Designing a minibinder against a Rhizobium Imm63 family immunity protein

The target is an Imm63 family immunity protein from Rhizobium, possibly just one domain of it.

Target sequence: MGKQHVEKGRDRDRFLEVAHKIGLPTGKAIVQFQGDGMATPYVDLKDNEDIYYVVEERGVEPERVKCSSIVNVLYLLFSDITHDMASNHAATHGKPGTDFRRLMFQEQLRLLELASKEWRLKRELEIKEVLRKAPYNDGMS

Starting binder: LKEKRKKLKFIIENIEEEIKQADKLLEEFKKEGKEDDFDARIVKRIRRELVRSANNLKKIYEKLKKEEEKEQ

Backbone model:
């Protein structure tokens, strides 16, 4: 067993710990280490232990981010995961006449705080920048 | 089932309108030569997230539509 297999196992354990904290079902808590051509984020762990967060679609990499640590990779992965969870929540509980993003962002921040107060704060700043450029637009029901 | 599907359609259309607004912002950044600025990268990230939400909800929408057609 090479060093790369040990690192993937350790990364998988850290991933599962966070998934448990945010209530992601065990059957959905899967870390991908290679692209599936469908823009699913994955972790590219290099032999020299460099870590990349990668989004790949049809062999094109619109996003490839070198991460300084596993914690940075986990933030990116769980920002995507909590966004999907929050989108489903907002689709279920949303009110007519309100911007979909209101409930989605609120729920995403709640989920990220369960994982890390630092992750919630980081995402909250990102959301503030989005809303400064694209304010909520109620009335789109 | 039909009511849930119609509600989902409105939500998807709202998301797609928000994607259009993000595209307008990105085009403004490009015209100003600021497409690599921090603000532009944030808008790109949110646009990608909105597209992902729309695609996921469209899959659910099509599944519900097929179930309604089987019941008729």
């Amino acid at each position: 067993m090479g060093k790369q297999h040990v690192e993937k196992g350790r990364d998988r354990d850290r991933f599962l710990e966070v998934a448990h904290k945010i209530g992601l079902p065990t059957g959905k808590a899967i870390v991908q280490f290679q692209g599936d051509g469908m823009a699913t984020p994955y972790v590219d762990l290099k032999d020299n232990e460099d870590i990349y967060y990668v989004v790949e679609e049809r062999g094109v990499e619109p996003e490839r981010v070198k991460c300084s640590s596993i914690v940075n990779v986990l933030y990116l992965l769980f920002s995507d995961i909590t966004h999907d969870m929050a989108s489903n929540h907002a689709a279920t509980h949303g009110k007519p006449g309100t911007d979909f993003r209101r409930l989605m962002f609120q729920e995403q921040l709640r989920l990220l705080e369960l994982a890390s107060k630092e992750w919630r704060l980081k995402r909250e700043l990102e959301i503030k920048e989005v809303l400064r450029k694209a304010p909520y637009n109620d009335g789109m029901s | 089932l039909k009511e849930k599907r119609k509600k989902l359609k409105f939500i998807i259309e709202n998301i797609e309108e928000e994607i259009k607004q993000a595209d307008k912002l990105l085009e403004e950044f490009k015209k100003e030569g600021k497409e690599d600025d921090f603000d532009a990268r944030i808008v790109k990230r949110i646009r990608r997230e909105l597209v992902r939400s729309a695609n996921n909800l469209k899959k659910i929408y099509e599944k519900l539509k097929k179930e309604e057609e089987k019941e008729q």

Every structure and binding outcome here is computed, not measured in an experiment.

1. What comes of changing the binder's asparagine 14 to glutamine, glutamate 18 to tyrosine and phenylalanine 38 to tryptophan? Prediction: the variant far outperforms the start in silico and becomes the running best. The start has no reliable docked position. Now Gln14 hydrogen-bonds to the target's Phe100 backbone, Tyr18 hydrogen-bonds to its Asp99 and Arg101, and both rest against its Phe100 and Met140. Trp38 meets target Glu126 and Glu129. The mutations share the credit.

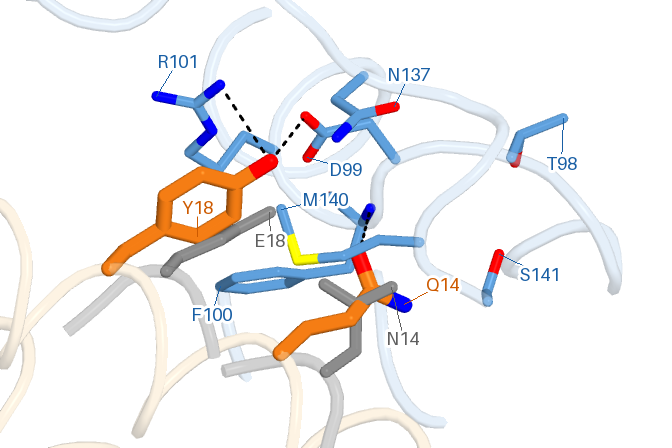
Glutamate 18 to tyrosine and asparagine 14 to glutamine near target Asp99, Phe100 and Arg101, with old side chains gray, new ones orange and target residues blue. These views use one predicted model apiece and draw its polar contacts as dashes; the discussion ignores those that don't recur across predictions.

2. What about aspartate 39 to lysine, arginine 48 to phenylalanine and glutamate 49 to alanine? Prediction: this underperforms the running best by a wide margin. All three positions give up salt bridges, respectively to target Lys133, to Glu63 and Asp80, and to Arg123. Phe48's new contacts with target Ala39 and Pro62 apparently cannot compensate.

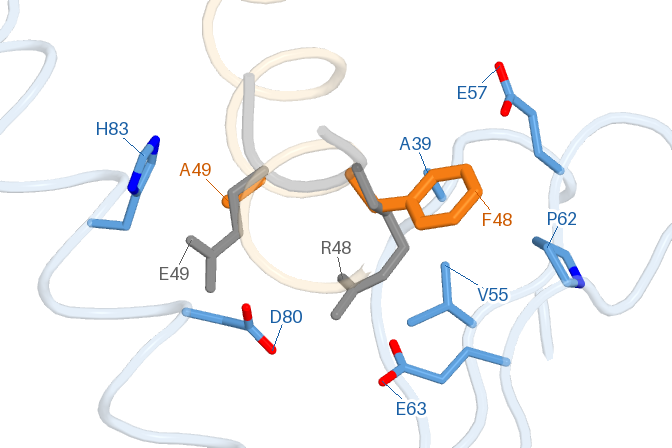
Arginine 48 to phenylalanine and glutamate 49 to alanine near target Val55, Glu63, Asp80 and His83.

3. Does lysine 7 to arginine matter? Prediction: it ties with the running best and is not kept. Lys7, on the first helix, hydrogen-bonds to the backbone of target Thr92 and Gly94, while arginine only grazes target Pro96. Those bonds seem dispensable.

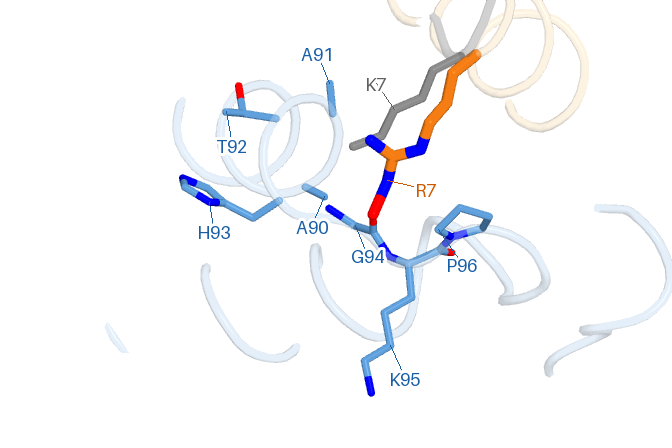
Lysine 7 to arginine near target Thr92, Gly94 and Pro96.

4. How do isoleucine 11 to proline, glutamate 17 to proline and arginine 52 to lysine fare? Prediction: they underperform badly in silico. All three keep their partners, including position 52's salt bridge to target Asp84, so contacts do not explain it. Proline lacks a backbone amide hydrogen, and two of them probably destabilize the first helix.

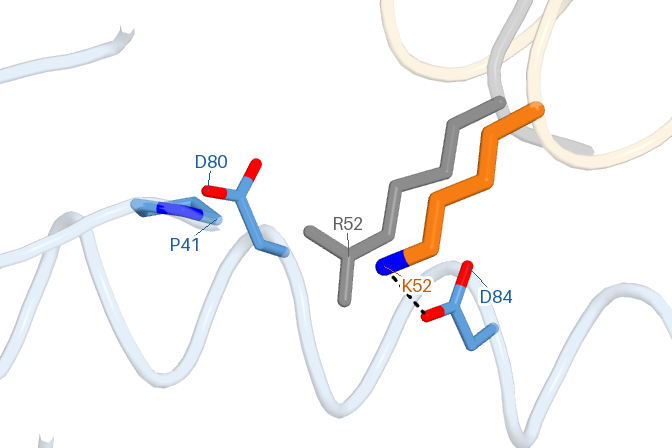
Arginine 52 to lysine near target Asp80 and Asp84.

5. And isoleucine 11 to threonine? Prediction: it outperforms the running best and takes its place. The smaller, more polar threonine touches the same target residues, Ala91 and Phe100, while binder Leu50 gains contact with target His83. The helices may settle more comfortably, but the contacts give no clear reason.

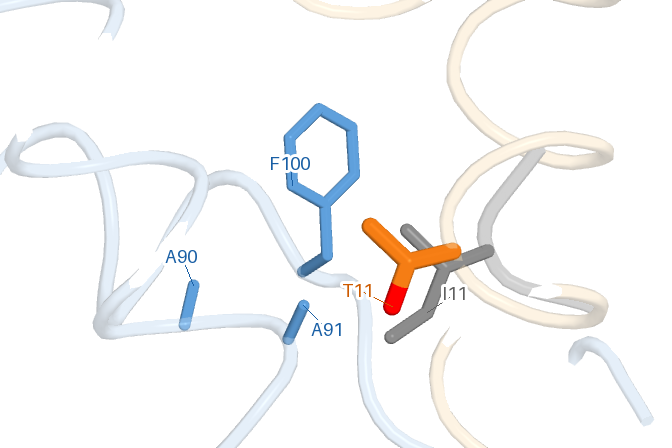
Isoleucine 11 to threonine beside target Ala91 and Phe100.

6. What follows from isoleucine 15 to valine, valine 43 to leucine and glutamate 49 to arginine? Prediction: performance is about level, and the running best stays. Position 15 still touches target Phe100, while position 43 loses target Lys133. Glu49 pairs with the target's Arg123 but sits near its like-charged Asp80. Arginine reverses that arrangement, plausibly trading one repulsion for another.

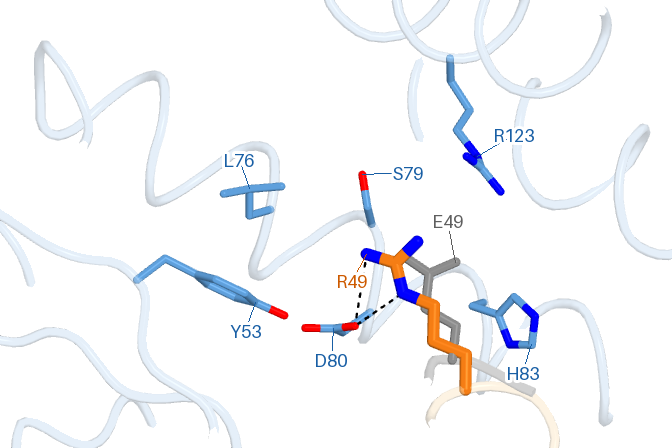
Glutamate 49 to arginine near target Asp80 and Arg123.

7. What does leucine 50 to aspartate do? Prediction: there is little change in silico, so leucine stays. A nonpolar contact with target His83 becomes a hydrogen bond to the same residue, apparently an even exchange.

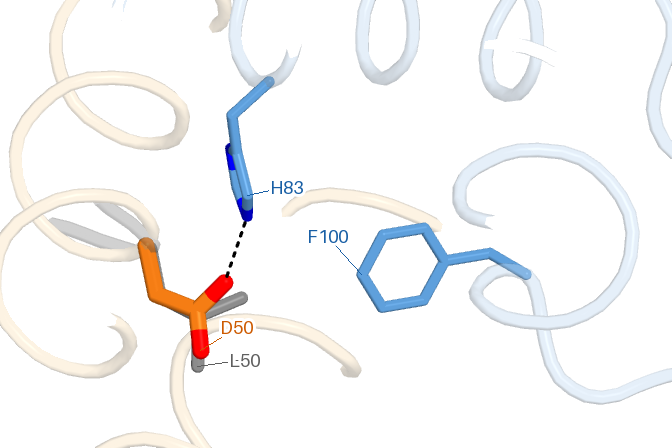
Leucine 50 to aspartate near target His83 and Phe100.

8. What happens with glutamate 17 to leucine, arginine 45 to glutamate and leucine 50 to isoleucine? Prediction: the variant heavily underperforms, with no dependable binding position. In the running best, Glu17 touches target Met140, Leu50 touches target His83, and Arg45 forms a salt bridge with target Glu126. Reversing that last charge is a likely, though unisolated, cause.

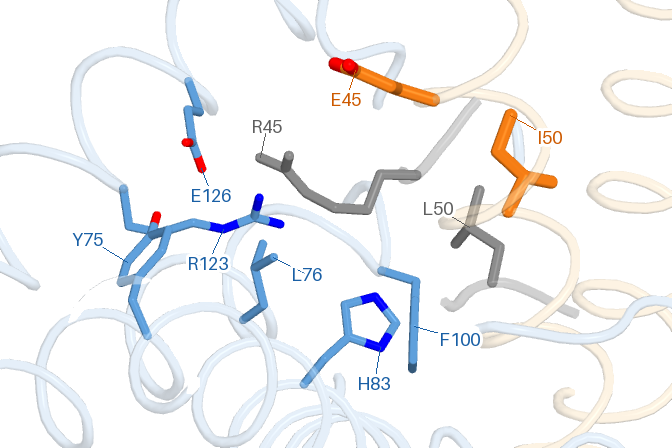
Arginine 45 to glutamate and leucine 50 to isoleucine near target His83, Arg123 and Glu126.

9. How about lysine 7 to leucine, aspartate 39 to histidine and leucine 57 to tryptophan? Prediction: together they underperform by a long way. Leu7 cannot keep lysine's hydrogen bond to target Thr92, and His39 exchanges the salt bridge with target Lys133 for a hydrogen bond to target Glu129. Trp57 adds bulk against target Asn88 and Ala91 without finding new partners.

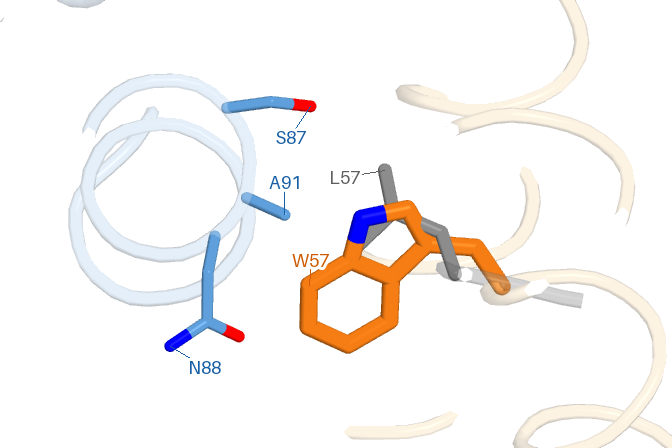
Leucine 57 to tryptophan beside target Asn88 and Ala91.

10. What is the effect of tyrosine 18 to arginine? Prediction: this single mutation greatly underperforms in silico. Arginine gains a salt bridge to the target's Asp99, but loses contact with its Phe100 and puts positive charge beside its Arg101. Neutral tyrosine probably suits this patch because it can hydrogen-bond to both charges while its ring covers the nonpolar surface.

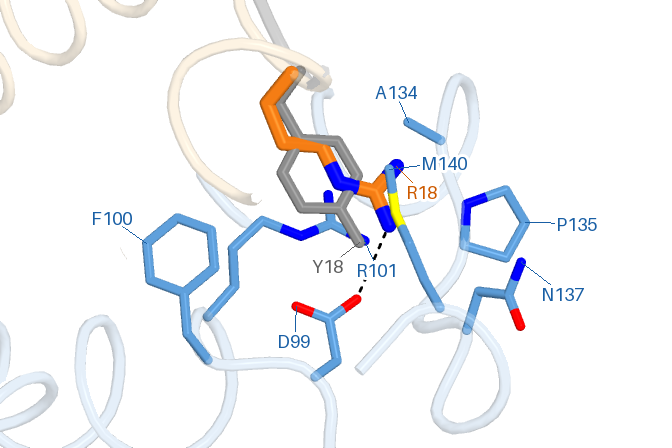
Tyrosine 18 to arginine near target Asp99, Phe100 and Arg101.

11. Where do threonine 11 to isoleucine, tyrosine 18 to aspartate and arginine 48 to phenylalanine lead? Prediction: the variant underperforms severely and cannot be placed reliably on the target. It undoes the threonine gain, removes the ring at position 18 and drops the charge that pairs with target Glu63 and Asp80. Each could contribute.

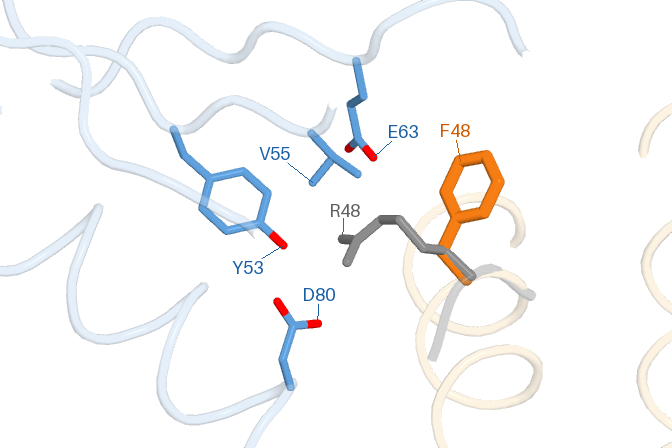
Arginine 48 to phenylalanine near target Glu63 and Asp80, with the variant overlaid on the earlier design's pose.

12. What of glutamate 49 to tyrosine, serine 53 to arginine and asparagine 56 to arginine? Prediction: this far underperforms the running best, and its docking is uncertain. Ser53 ordinarily hydrogen-bonds to target His83 and Ser87, Asn56 to target Asp84, and Glu49 pairs with target Arg123. Three larger side chains may crowd this close meeting of helices.

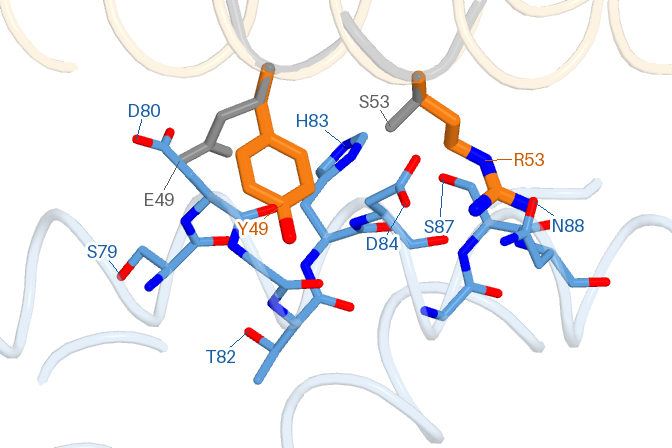
Glutamate 49 to tyrosine and serine 53 to arginine near target Asp80, His83 and Ser87, overlaid on the earlier design's pose.

13. Does aspartate 37 to glutamate make a difference? Prediction: the two perform alike, and aspartate remains. Neither side chain at this binder loop position makes lasting contact with the target.

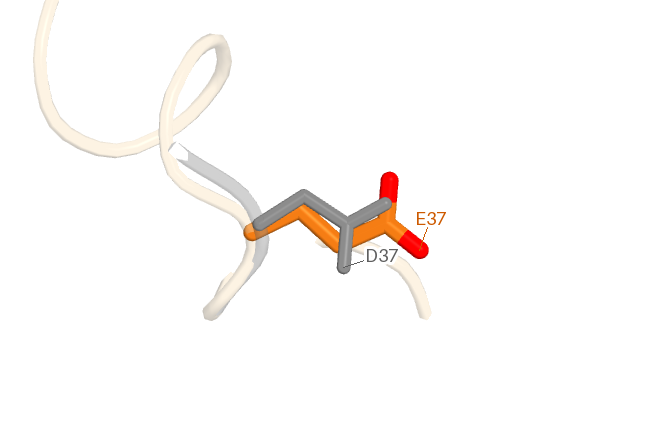
Aspartate 37 to glutamate, with no target residue close enough to draw.

14. How does the binder respond to leucine 8 to valine, phenylalanine 10 to asparagine and glutamate 49 to glutamine? Prediction: the variant outperforms in silico and is the new running best. Gln49 gives up the salt bridge to target Arg123 but hydrogen-bonds to the target's Ser79, Asp80 and Arg123, a neutral amide avoiding repulsion from either charge. Val8 sits more firmly against target Ala91, and Asn10 keeps target Ser141 while losing Met140. Glutamine is an appealing explanation, but it is not tested alone.

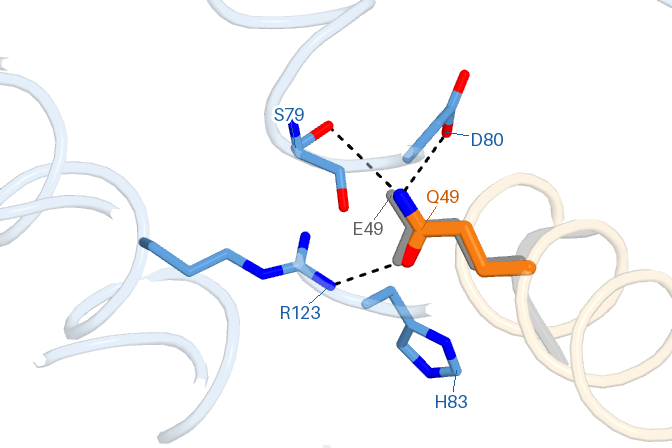
Glutamate 49 to glutamine among target Ser79, Asp80, His83 and Arg123.

15. What about arginine 52 to asparagine? Prediction: the result is roughly a draw, and arginine is retained. The salt bridge to target Asp84 dwindles to a glancing contact, suggesting that this pair contributes little.

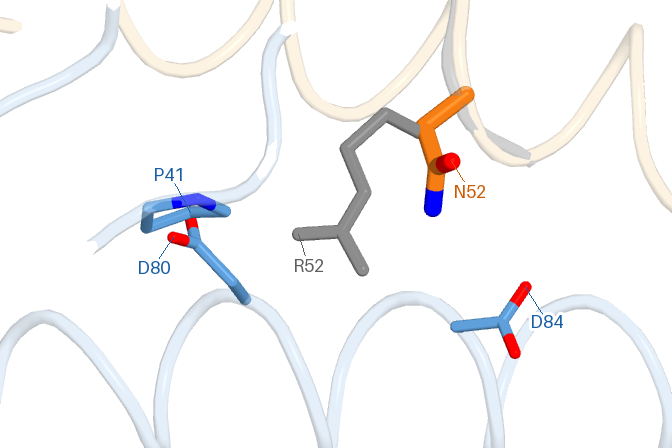
Arginine 52 to asparagine near target Asp80 and Asp84.

16. What results from glutamine 14 to methionine, isoleucine 42 to tyrosine and leucine 50 to isoleucine? Prediction: the combination underperforms sharply. Methionine still touches target Phe100 but cannot replace glutamine's hydrogen bonds to the backbone of target Thr98 and Phe100, a plausible cost. Tyr42 gains a bond to the target's Glu126 backbone, and position 50 remains marginal.

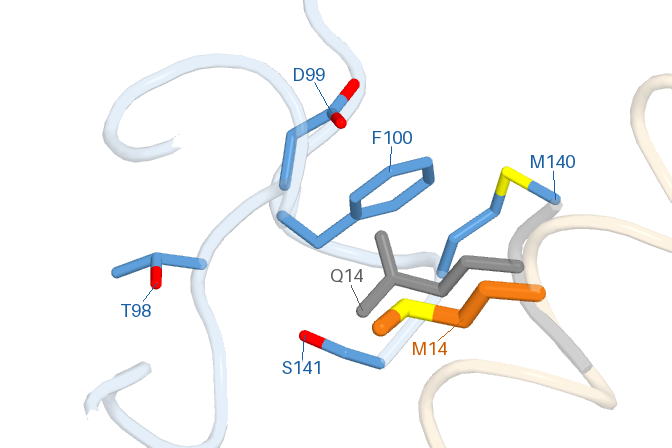
Glutamine 14 to methionine near target Thr98, Phe100 and Met140.

17. How do glutamate 17 to aspartate, aspartate 39 to lysine and leucine 57 to tyrosine compare? Prediction: they underperform by a large margin in silico. The shorter Asp17 loses target Met140. Lys39 pairs with the target's Glu129 instead of Lys133, and approaches its positive Arg132. Tyr57 adds hydrogen bonds to target Ser87 and Asn88, but binder Val8 and Thr11 lose target Ala91, perhaps displaced by the ring.

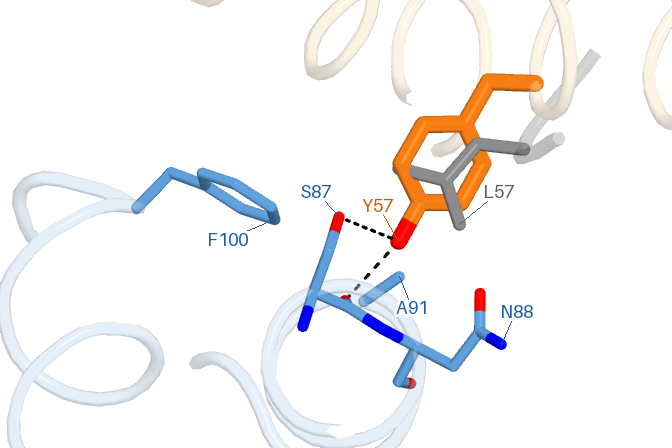
Leucine 57 to tyrosine near target Ser87, Asn88 and Ala91.

18. And leucine 25 to methionine? Prediction: it matches the running best without replacing it. Both nonpolar side chains lie against target Lys133, which seems to accept either.

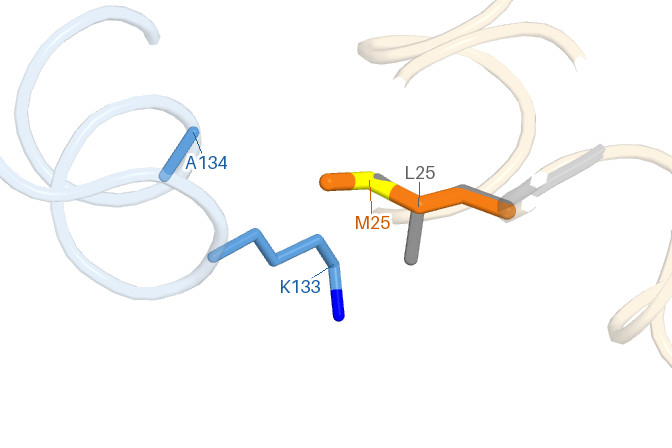
Leucine 25 to methionine near target Lys133 and Ala134.

The overall best is variant 14, which also carries the mutations of variants 1 and 5. It far outperforms the start in silico and has a confidently modelled interface.

Final binder: LKEKRKKVKNTIEQIEEYIKQADKLLEEFKKEGKEDDWDARIVKRIRRQLVRSANNLKKIYEKLKKEEEKEQ

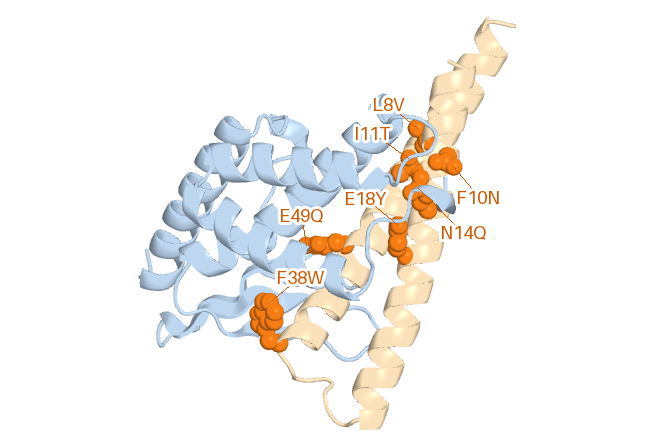
The final complex, with the target pale blue, the binder pale orange and side chains that differ from the start as orange spheres.

What does this target want? On the binder's first helix, the predictions favor tyrosine at 18 and a hydrogen-bonding glutamine at 14 against the target's Thr98 to Arg101 stretch, with small threonine at 11 beside its Ala91. Positions 18 and 11 have the support of single mutations.

On the second helix, where the evidence comes from combined mutations, they favor neutral glutamine at 49 between target Asp80 and Arg123, arginine at 48 facing target Glu63 and Asp80, and aspartate at 39 facing target Lys133. Trp38, Arg45, small polar Ser53 and Leu57 also seem worth keeping, while positions 7, 25, 37, 50 and 52 each tolerate a substitution.

The predictions discourage arginine at 18 and, less certainly, prolines in the first helix, charge reversal at 39 or 45, phenylalanine at 48, and bulky side chains at 53, 56 or 57.